Engineer: The target is a PRELI/MSF1 domain-containing protein from Daphnia, possibly just one domain of it, and the binder is a 63-residue miniprotein.

Target sequence: MGKFTFQHIYEFPWELVTHTHLTKYPTEKEKNIVGTQIVDAKKGPGNQIYLKIVVTCLNVLPSVFRKLKVLDVPNILYEEECWIDTKKRFAQLKSRPVGFQNYAVLTESSTFSQASENPNWTLFTQEGVIEMIGFGRMSWLIEVFATKFLTRGAKRNVSIMEELMKERLEAFKLLAQ

Starting binder: MAKNEQRGYLLYQEVLREPGLPIEDIIEYIKAYVKLKNGDEKAFLKVYKKIKKKVEKIKKKRQ

Co-folded model of the target and the binder:
Amino acid sequence: MGKFTFQHIYEFPWELVTHTHLTKYPTEKEKNIVGTQIVDAKKGPGNQIYLKIVVTCLNVLPSVFRKLKVLDVPNILYEEECWIDTKKRFAQLKSRPVGFQNYAVLTESSTFSQASENPNWTLFTQEGVIEMIGFGRMSWLIEVFATKFLTRGAKRNVSIMEELMKERLEAFKLLAQ
Amino acid sequence: MAKNEQRGYLLYQEVLREPGLPIEDIIEYIKAYVKLKNGDEKAFLKVYKKIKKKVEKIKKKRQ
Repeated sequence: MGKFTFQHIYEFPWELVTHTHLTKYPTEKEKNIVGTQIVDAKKGPGNQIYLKIVVTCLNVLPSVFRKLKVLDVPNILYEEECWIDTKKRFAQLKSRPVGFQNYAVLTESSTFSQASENPNWTLFTQEGVIEMIGFGRMSWLIEVFATKFLTRGAKRNVSIMEELMKERLEAFKLLAQ
Repeated sequence: MAKNEQRGYLLYQEVLREPGLPIEDIIEYIKAYVKLKNGDEKAFLKVYKKIKKKVEKIKKKRQ
């Protein structure tokens, strides 16, 4: 079983961070992500917004892993469920790959909240659990690779978010002129 | 960044801060913005104009 945790403070308001998260793809900054699609959207518990999003990713697994037929696919779909409380400025997200439940337990849990250091900043937290089932001796290799890949992906996602938000704020300055 | 994306974000801030706007309208606006990112500018603009008008009407009632 692989586990990772990740934490980052964005020096941007919660509204910009959550908007950018929902609207960042597709982007030239990450060509491995084809796009996103909202597949469910409704009022959640209390005054929350519920969204279910499917993210289509190119399959970038090394060829040795694609010898397993279930992994030999052109795209990997991730399902992300979002619970967004705009009054409390708190969002909770849960993500998992689609169609691999018999082969893996893979879950990512994330939050966006106001940072305690500055209410105009946003705390991002993420944790993930990875456990491969039914791949025999390959399960260990796939689990190690997936753990490292998702950890690197979290850091890359922060970089993309930072760049996009800088661009968006700069664009707003030009629009206001 | 495209002009419609910039306008879309500015209205998004107003939408989230408008206490009189029903949550269903916020959801509709988020869905439309995602359609804009997927290239459906026409679908986005239709919702953008509708929501902007609702927000302005609600603000006038507070005056």

What is the site like?

Analyst: It spans helices, strands and nearby loops. Binder helix 1 lies against the target's helices around H19 and F172, while helix 2 reaches the target's strands around I38 and I49. The structures and binding effects here are a prediction model's presumably sensible guesses, and none is a measurement.

Engineer: The first mutation is V34H, in helix 2, where valine rests against target I38. What happens?

Analyst: It is expected to help, and this mutant becomes the parent sequence, the one later mutations build on. Histidine keeps the same partner, while binder L16 gains contact with target T18 and H19. The local contacts don't explain the improvement.

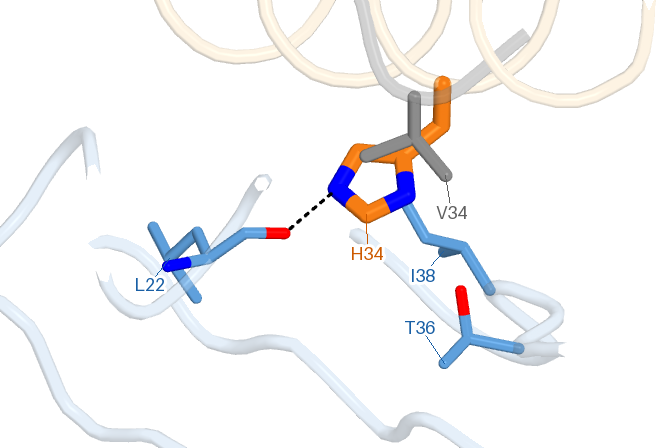
V34H beside target L22, T36 and I38, with the old side chain gray, the new one orange and target residues blue. Here and below, any dashes link polar atoms that lie close in one sampled model; a bond that most other predictions lack is treated as absent in the text.

Engineer: Next door, binder Y33 leans on target T23. How does Y33L fare?

Analyst: The calculation favors it, so it joins the parent sequence. Leucine only grazes target H19 and T23, but binder Q6 gains target F172 and binder Y12 gains target E15. A smaller side chain may let helix 1 settle better.

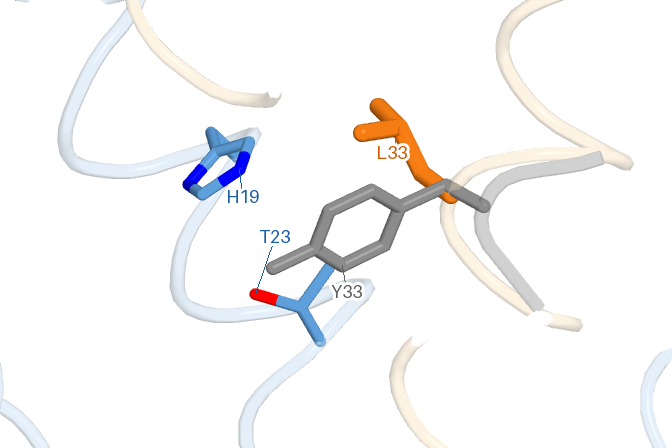
Y33L with target H19 and T23.

Engineer: What about L16E+H34Q? Binder L16, in helix 1, touches target W14 and T86, and H34 touches target I38.

Analyst: The pair is predicted to be very harmful and is dropped. Glutamine keeps target I38 and hydrogen-bonds to target T36, while the glutamate lands near target E15. Repulsion between those negative charges is a plausible cause, though neither mutation is seen alone.

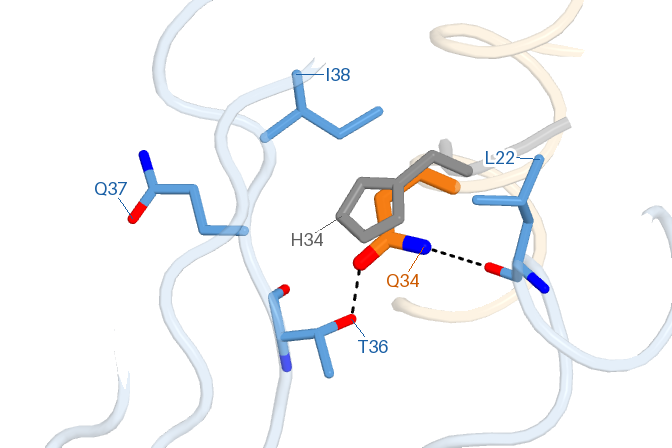
H34Q with target L22, T36, Q37 and I38.

Engineer: Binder G8, in helix 1, hardly reaches target H19. What does G8T do?

Analyst: It is predicted to be harmless but no better, so the parent sequence stands. Threonine forms a hydrogen bond to target H19, which may only repay the cost of taking both groups away from water.

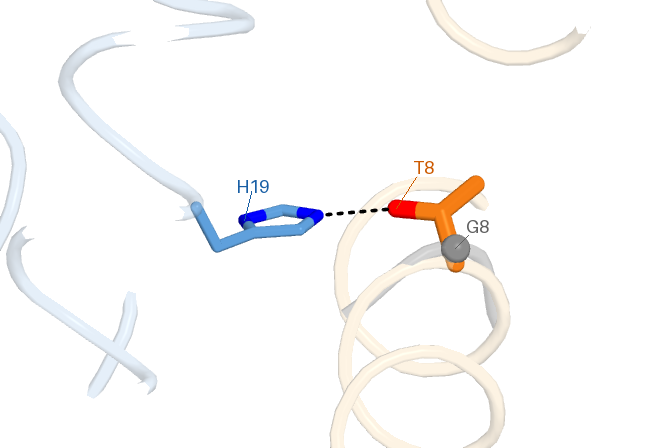
G8T with target H19.

Engineer: And I23Y? That helix 2 isoleucine sits against target K43, N47, Q48 and I49.

Analyst: Little change is expected, and isoleucine stays. Tyrosine loses target Q48, keeps the others and hydrogen-bonds to target N47. There seems to be room for a ring, without any reward for it.

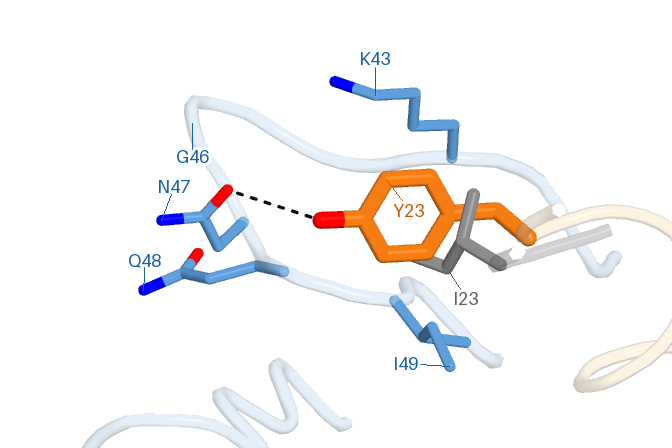
I23Y with target K43, N47, Q48 and I49.

Engineer: In helix 1, Y12 lies against target E15 and H19 and hydrogen-bonds to target T18. What comes of Y12N?

Analyst: It is expected to hurt badly and is not kept. Asparagine finds no lasting contact, the binder shifts, and binder Q6 loses target F172 and L175. This position probably helps seat the whole helix.

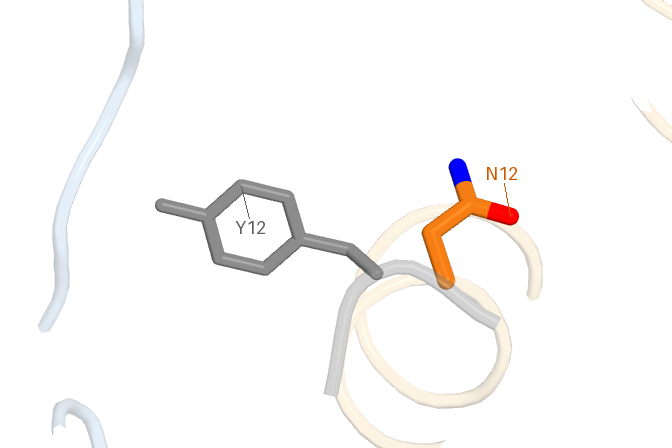
Y12N, with the old binder laid onto the new pose and no target residue near enough to draw.

Engineer: Suppose the same tyrosine, with its bond to target T18, is changed by Y12F.

Analyst: That is disfavored too, though less severely, and tyrosine remains. The ring still meets target T18 and H19, but it has no hydroxyl to make the hydrogen bond. Packing alone appears insufficient here.

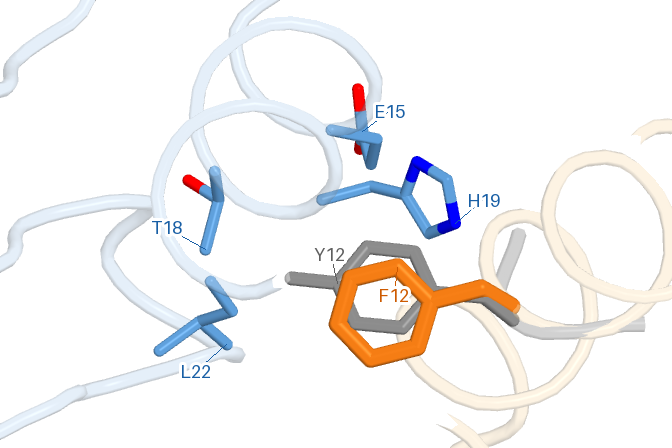
Y12F with target E15, T18, H19 and L22.

Engineer: Now take Q6H+I27V. Q6, in helix 1, touches target A171, F172 and L175 and bonds to the A171 backbone. I27, in helix 2, touches target A41, K42 and I49.

Analyst: The calculation is indifferent, so neither is carried forward. Histidine holds target F172 and L175, while valine meets target I38 in a shifted pose. The mutations could each be neutral, or they could offset one another.

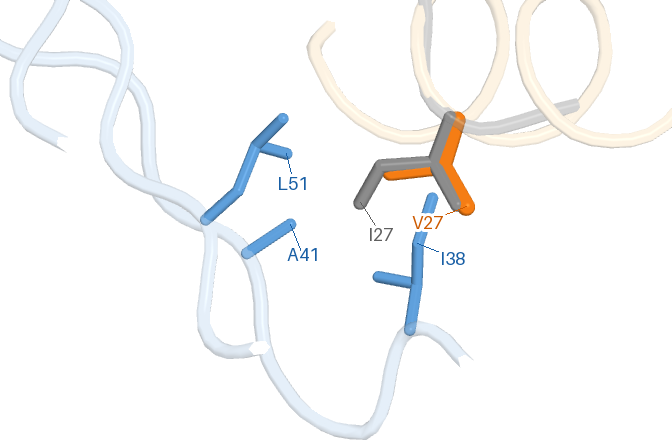
I27V with target I38, A41 and L51, the old binder laid onto the new pose.

Engineer: What if I27Y alone replaces that isoleucine on target A41, K42 and I49?

Analyst: It is predicted to be harmful and is set aside. Tyrosine contacts target I38 and A41 and bonds to the I38 backbone, but the binder moves and its I23 loses target N47 and Q48. The ring may fit the strands poorly, although the previous mutant shifts similarly without penalty, so the movement is not a full explanation.

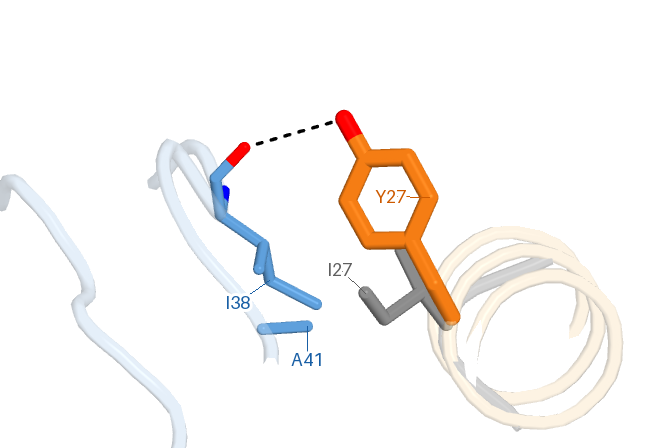
I27Y with target I38 and A41, the old binder superimposed on the new pose.

Engineer: Binder G20 is in the loop between the helices and has no steady partner on the target. Does G20D matter?

Analyst: It is predicted to be neutral, and glycine is retained. Aspartate finds no partner either, which probably explains why the added charge makes little difference.

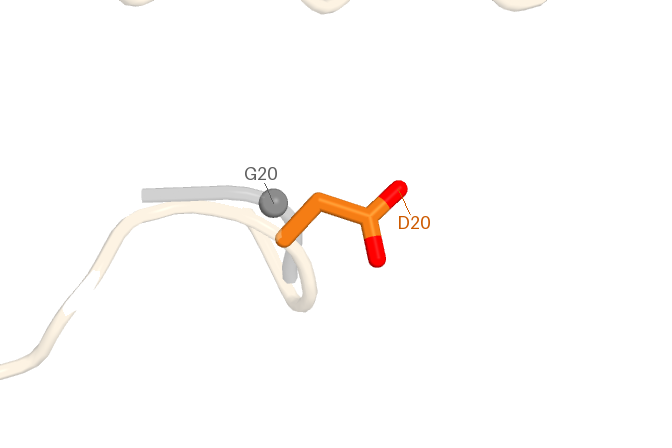
G20D, with no target residue close enough to show.

Engineer: How about Y9L+I26W? Y9, in helix 1, lies against target L16, H19 and F172, and I26, in helix 2, against target I49.

Analyst: The calculation strongly disfavors this mutant, and the parent sequence is unchanged. Leucine keeps the tyrosine's partners and adds target R168, and tryptophan adds target L51. However, binder Q6 loses target F172, and binder I23 loses target N47 and Q48. The altered shapes may unsettle both helices, but the blame can't be divided.

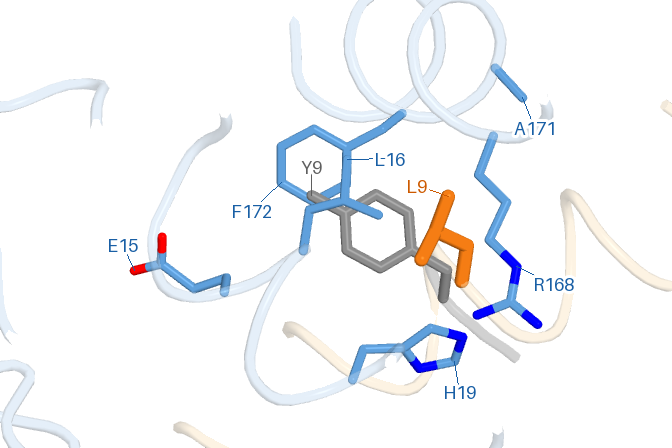
Y9L with target L16, H19, R168 and F172.

Engineer: Back at binder Y12, next to target E15, T18 and H19, what does Y12S give?

Analyst: It is predicted to be harmless, with no gain to carry forward. Serine touches target H19 and hydrogen-bonds to it. Tyrosine and serine both have a hydroxyl and bond to this target helix, whereas phenylalanine and asparagine make no such bond, so the bond seems to matter more than size.

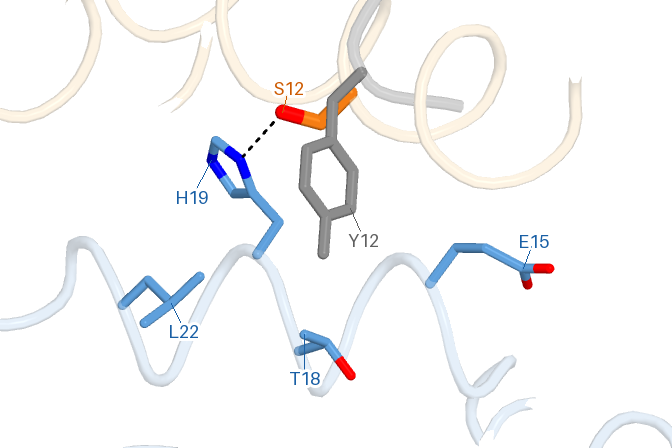
Y12S with target E15, T18, H19 and L22.

Engineer: Consider Q6I, replacing the glutamine that touches target A171, F172 and L175 and bonds to the backbone there.

Analyst: It is expected neither to help nor to hurt, so it isn't adopted. Isoleucine touches the same residues without the hydrogen bond. Nonpolar contact with this greasy patch may roughly make up for the loss.

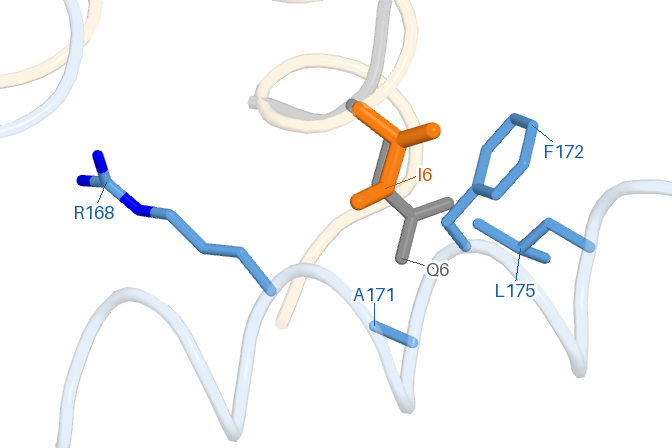
Q6I with target R168, A171, F172 and L175.

Engineer: Q6Y+H34V changes that same glutamine and returns the histidine on target I38 to valine. What is the verdict?

Analyst: The pair is predicted to be helpful and becomes the parent sequence. Tyrosine lies against target F172, L175 and A176, and valine keeps target I38. An aromatic ring plausibly suits that hydrophobic patch. Since histidine is favored over valine in the earlier comparison, Q6Y is the likelier contributor, but no mutant isolates it.

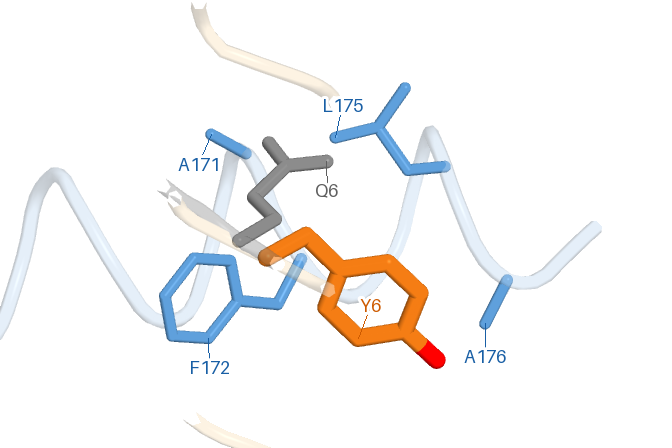
Q6Y with target A171, F172, L175 and A176.

Engineer: In helix 2, K37 touches target T23, Y25 and P26, bonds to the P26 backbone, and sits near the similarly charged target R168. What about K37Q?

Analyst: No real difference is predicted, and lysine stays. Glutamine touches target T23 and bonds to the backbone of target T23 and P26. Relief from repulsion may be balanced by reduced packing on the loop.

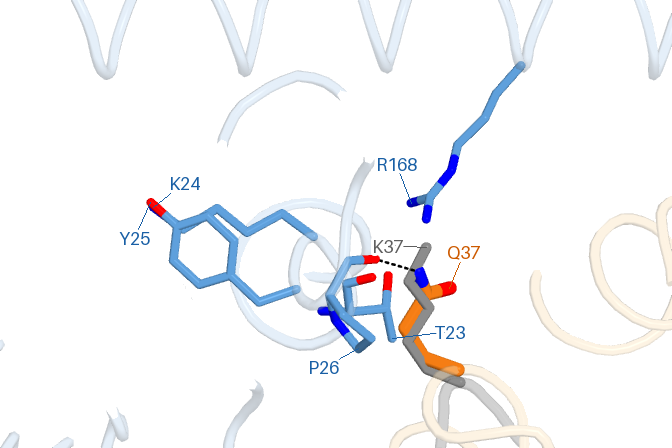
K37Q with target T23, Y25, P26 and R168.

Engineer: With valine back against target I38, how does V34Y compare?

Analyst: It comes out about level in the calculation and is left out. Tyrosine reaches target L22, T36, Q37, I38 and I53 and bonds to the L22 backbone. Meanwhile binder K31 loses target A41 and binder L33 loses target H19, so the wider reach may come at its neighbors' expense.

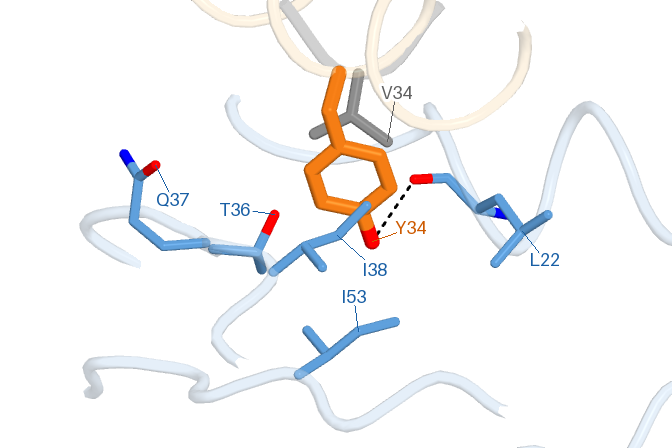
V34Y with target L22, T36, Q37, I38 and I53.

Engineer: And Y6F+L33F? Binder Y6 rests on target F172, L175 and A176, and binder L33 on target H19.

Analyst: Together they are expected to hurt, so both are discarded. Binder F6 keeps the same partners, while F33 touches target H19, L22 and T23. A ring at position 33 may be too bulky, consistent with Y33L, but the missing hydroxyl at position 6 could also matter.

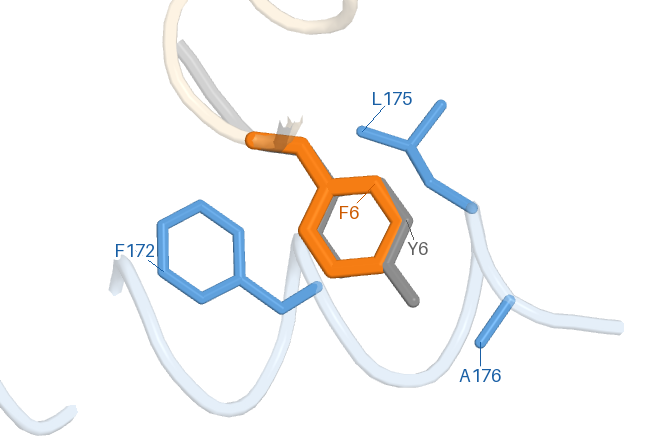
Y6F with target F172, L175 and A176.

Engineer: Binder L16 now touches target T86. What follows from L16M?

Analyst: The swap is predicted to be harmless, without displacing leucine from the parent sequence. Methionine keeps target T86 and reaches target W14. One medium-sized nonpolar side chain apparently serves as well as the other.

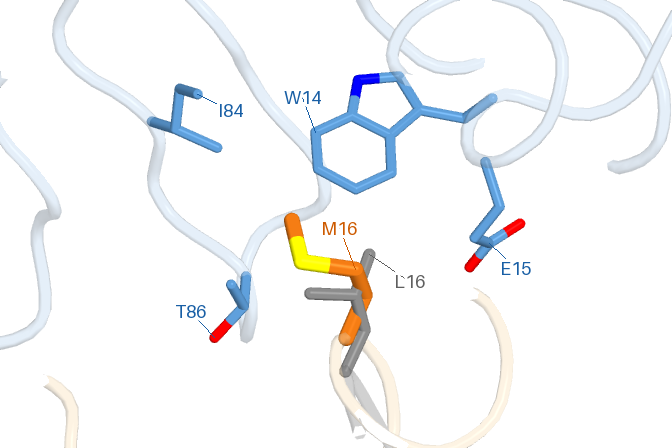
L16M with target W14, E15, I84 and T86.

Engineer: L16S+K37L changes that leucine on target T86 and the lysine on target T23, Y25 and P26. How does it do?

Analyst: It is disfavored by the calculation and not kept. Serine still touches target T86, with backbone hydrogen bonds to target T86 and K87. Binder L37 holds only target T23 and loses the bond to target P26. Either that loss or the smaller nonpolar surface at position 16 could be responsible.

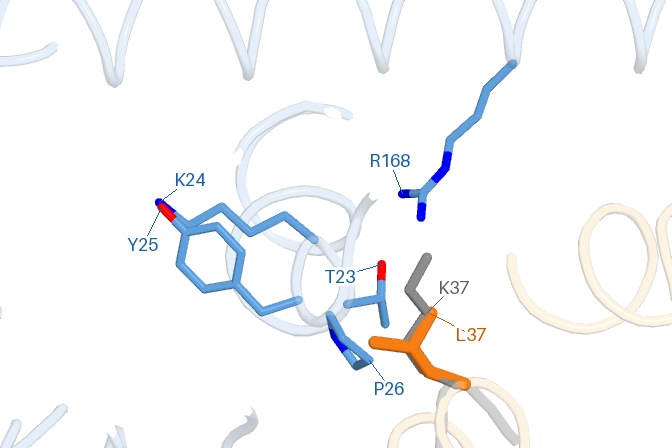
K37L with target T23, Y25, P26 and R168.

Engineer: Which design ranks highest overall?

Analyst: The one from Q6Y+H34V. Because position 34 is valine again, it differs from the start only by Q6Y+Y33L. It is predicted to be far better than the start, with a confidently modelled interface.

Final binder: MAKNEYRGYLLYQEVLREPGLPIEDIIEYIKALVKLKNGDEKAFLKVYKKIKKKVEKIKKKRQ

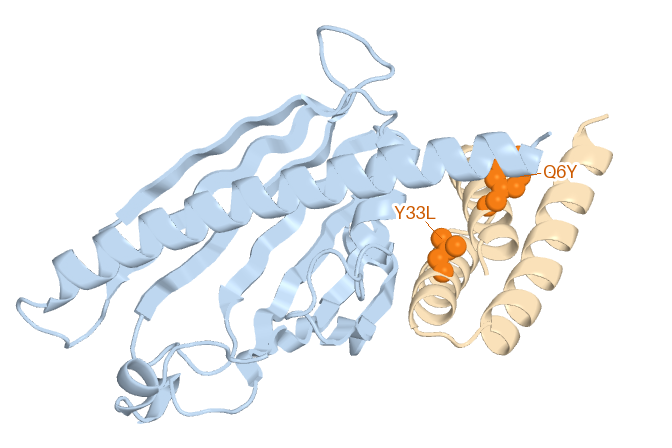
The whole final complex, with the target pale blue, the binder pale orange and the side chains that differ from the start as orange spheres.

Engineer: So what does this target want from a binder?

Analyst: On helix 1, the predictions favor tyrosine at position 6 against target F172, L175 and A176, and a hydrogen-bonding tyrosine or serine at 12, beside target T18 and H19. The best design also keeps Y9 across target L16, H19 and F172, and leucine or methionine suits position 16, by target T86.

On helix 2, they favor nonpolar residues at 23, 26 and 27 over target I49, with isoleucine serving at each, and leucine over an aromatic ring at 33. Position 34 accepts valine, histidine or tyrosine against target I38, and position 37 takes lysine or glutamine, both bonding to the backbone of target P26.

They argue against asparagine or phenylalanine at binder position 12 and tyrosine at 27. Less certainly, since the evidence comes from pairs, they warn against a negative charge near target E15, as well as Y9L+I26W and L16S+K37L.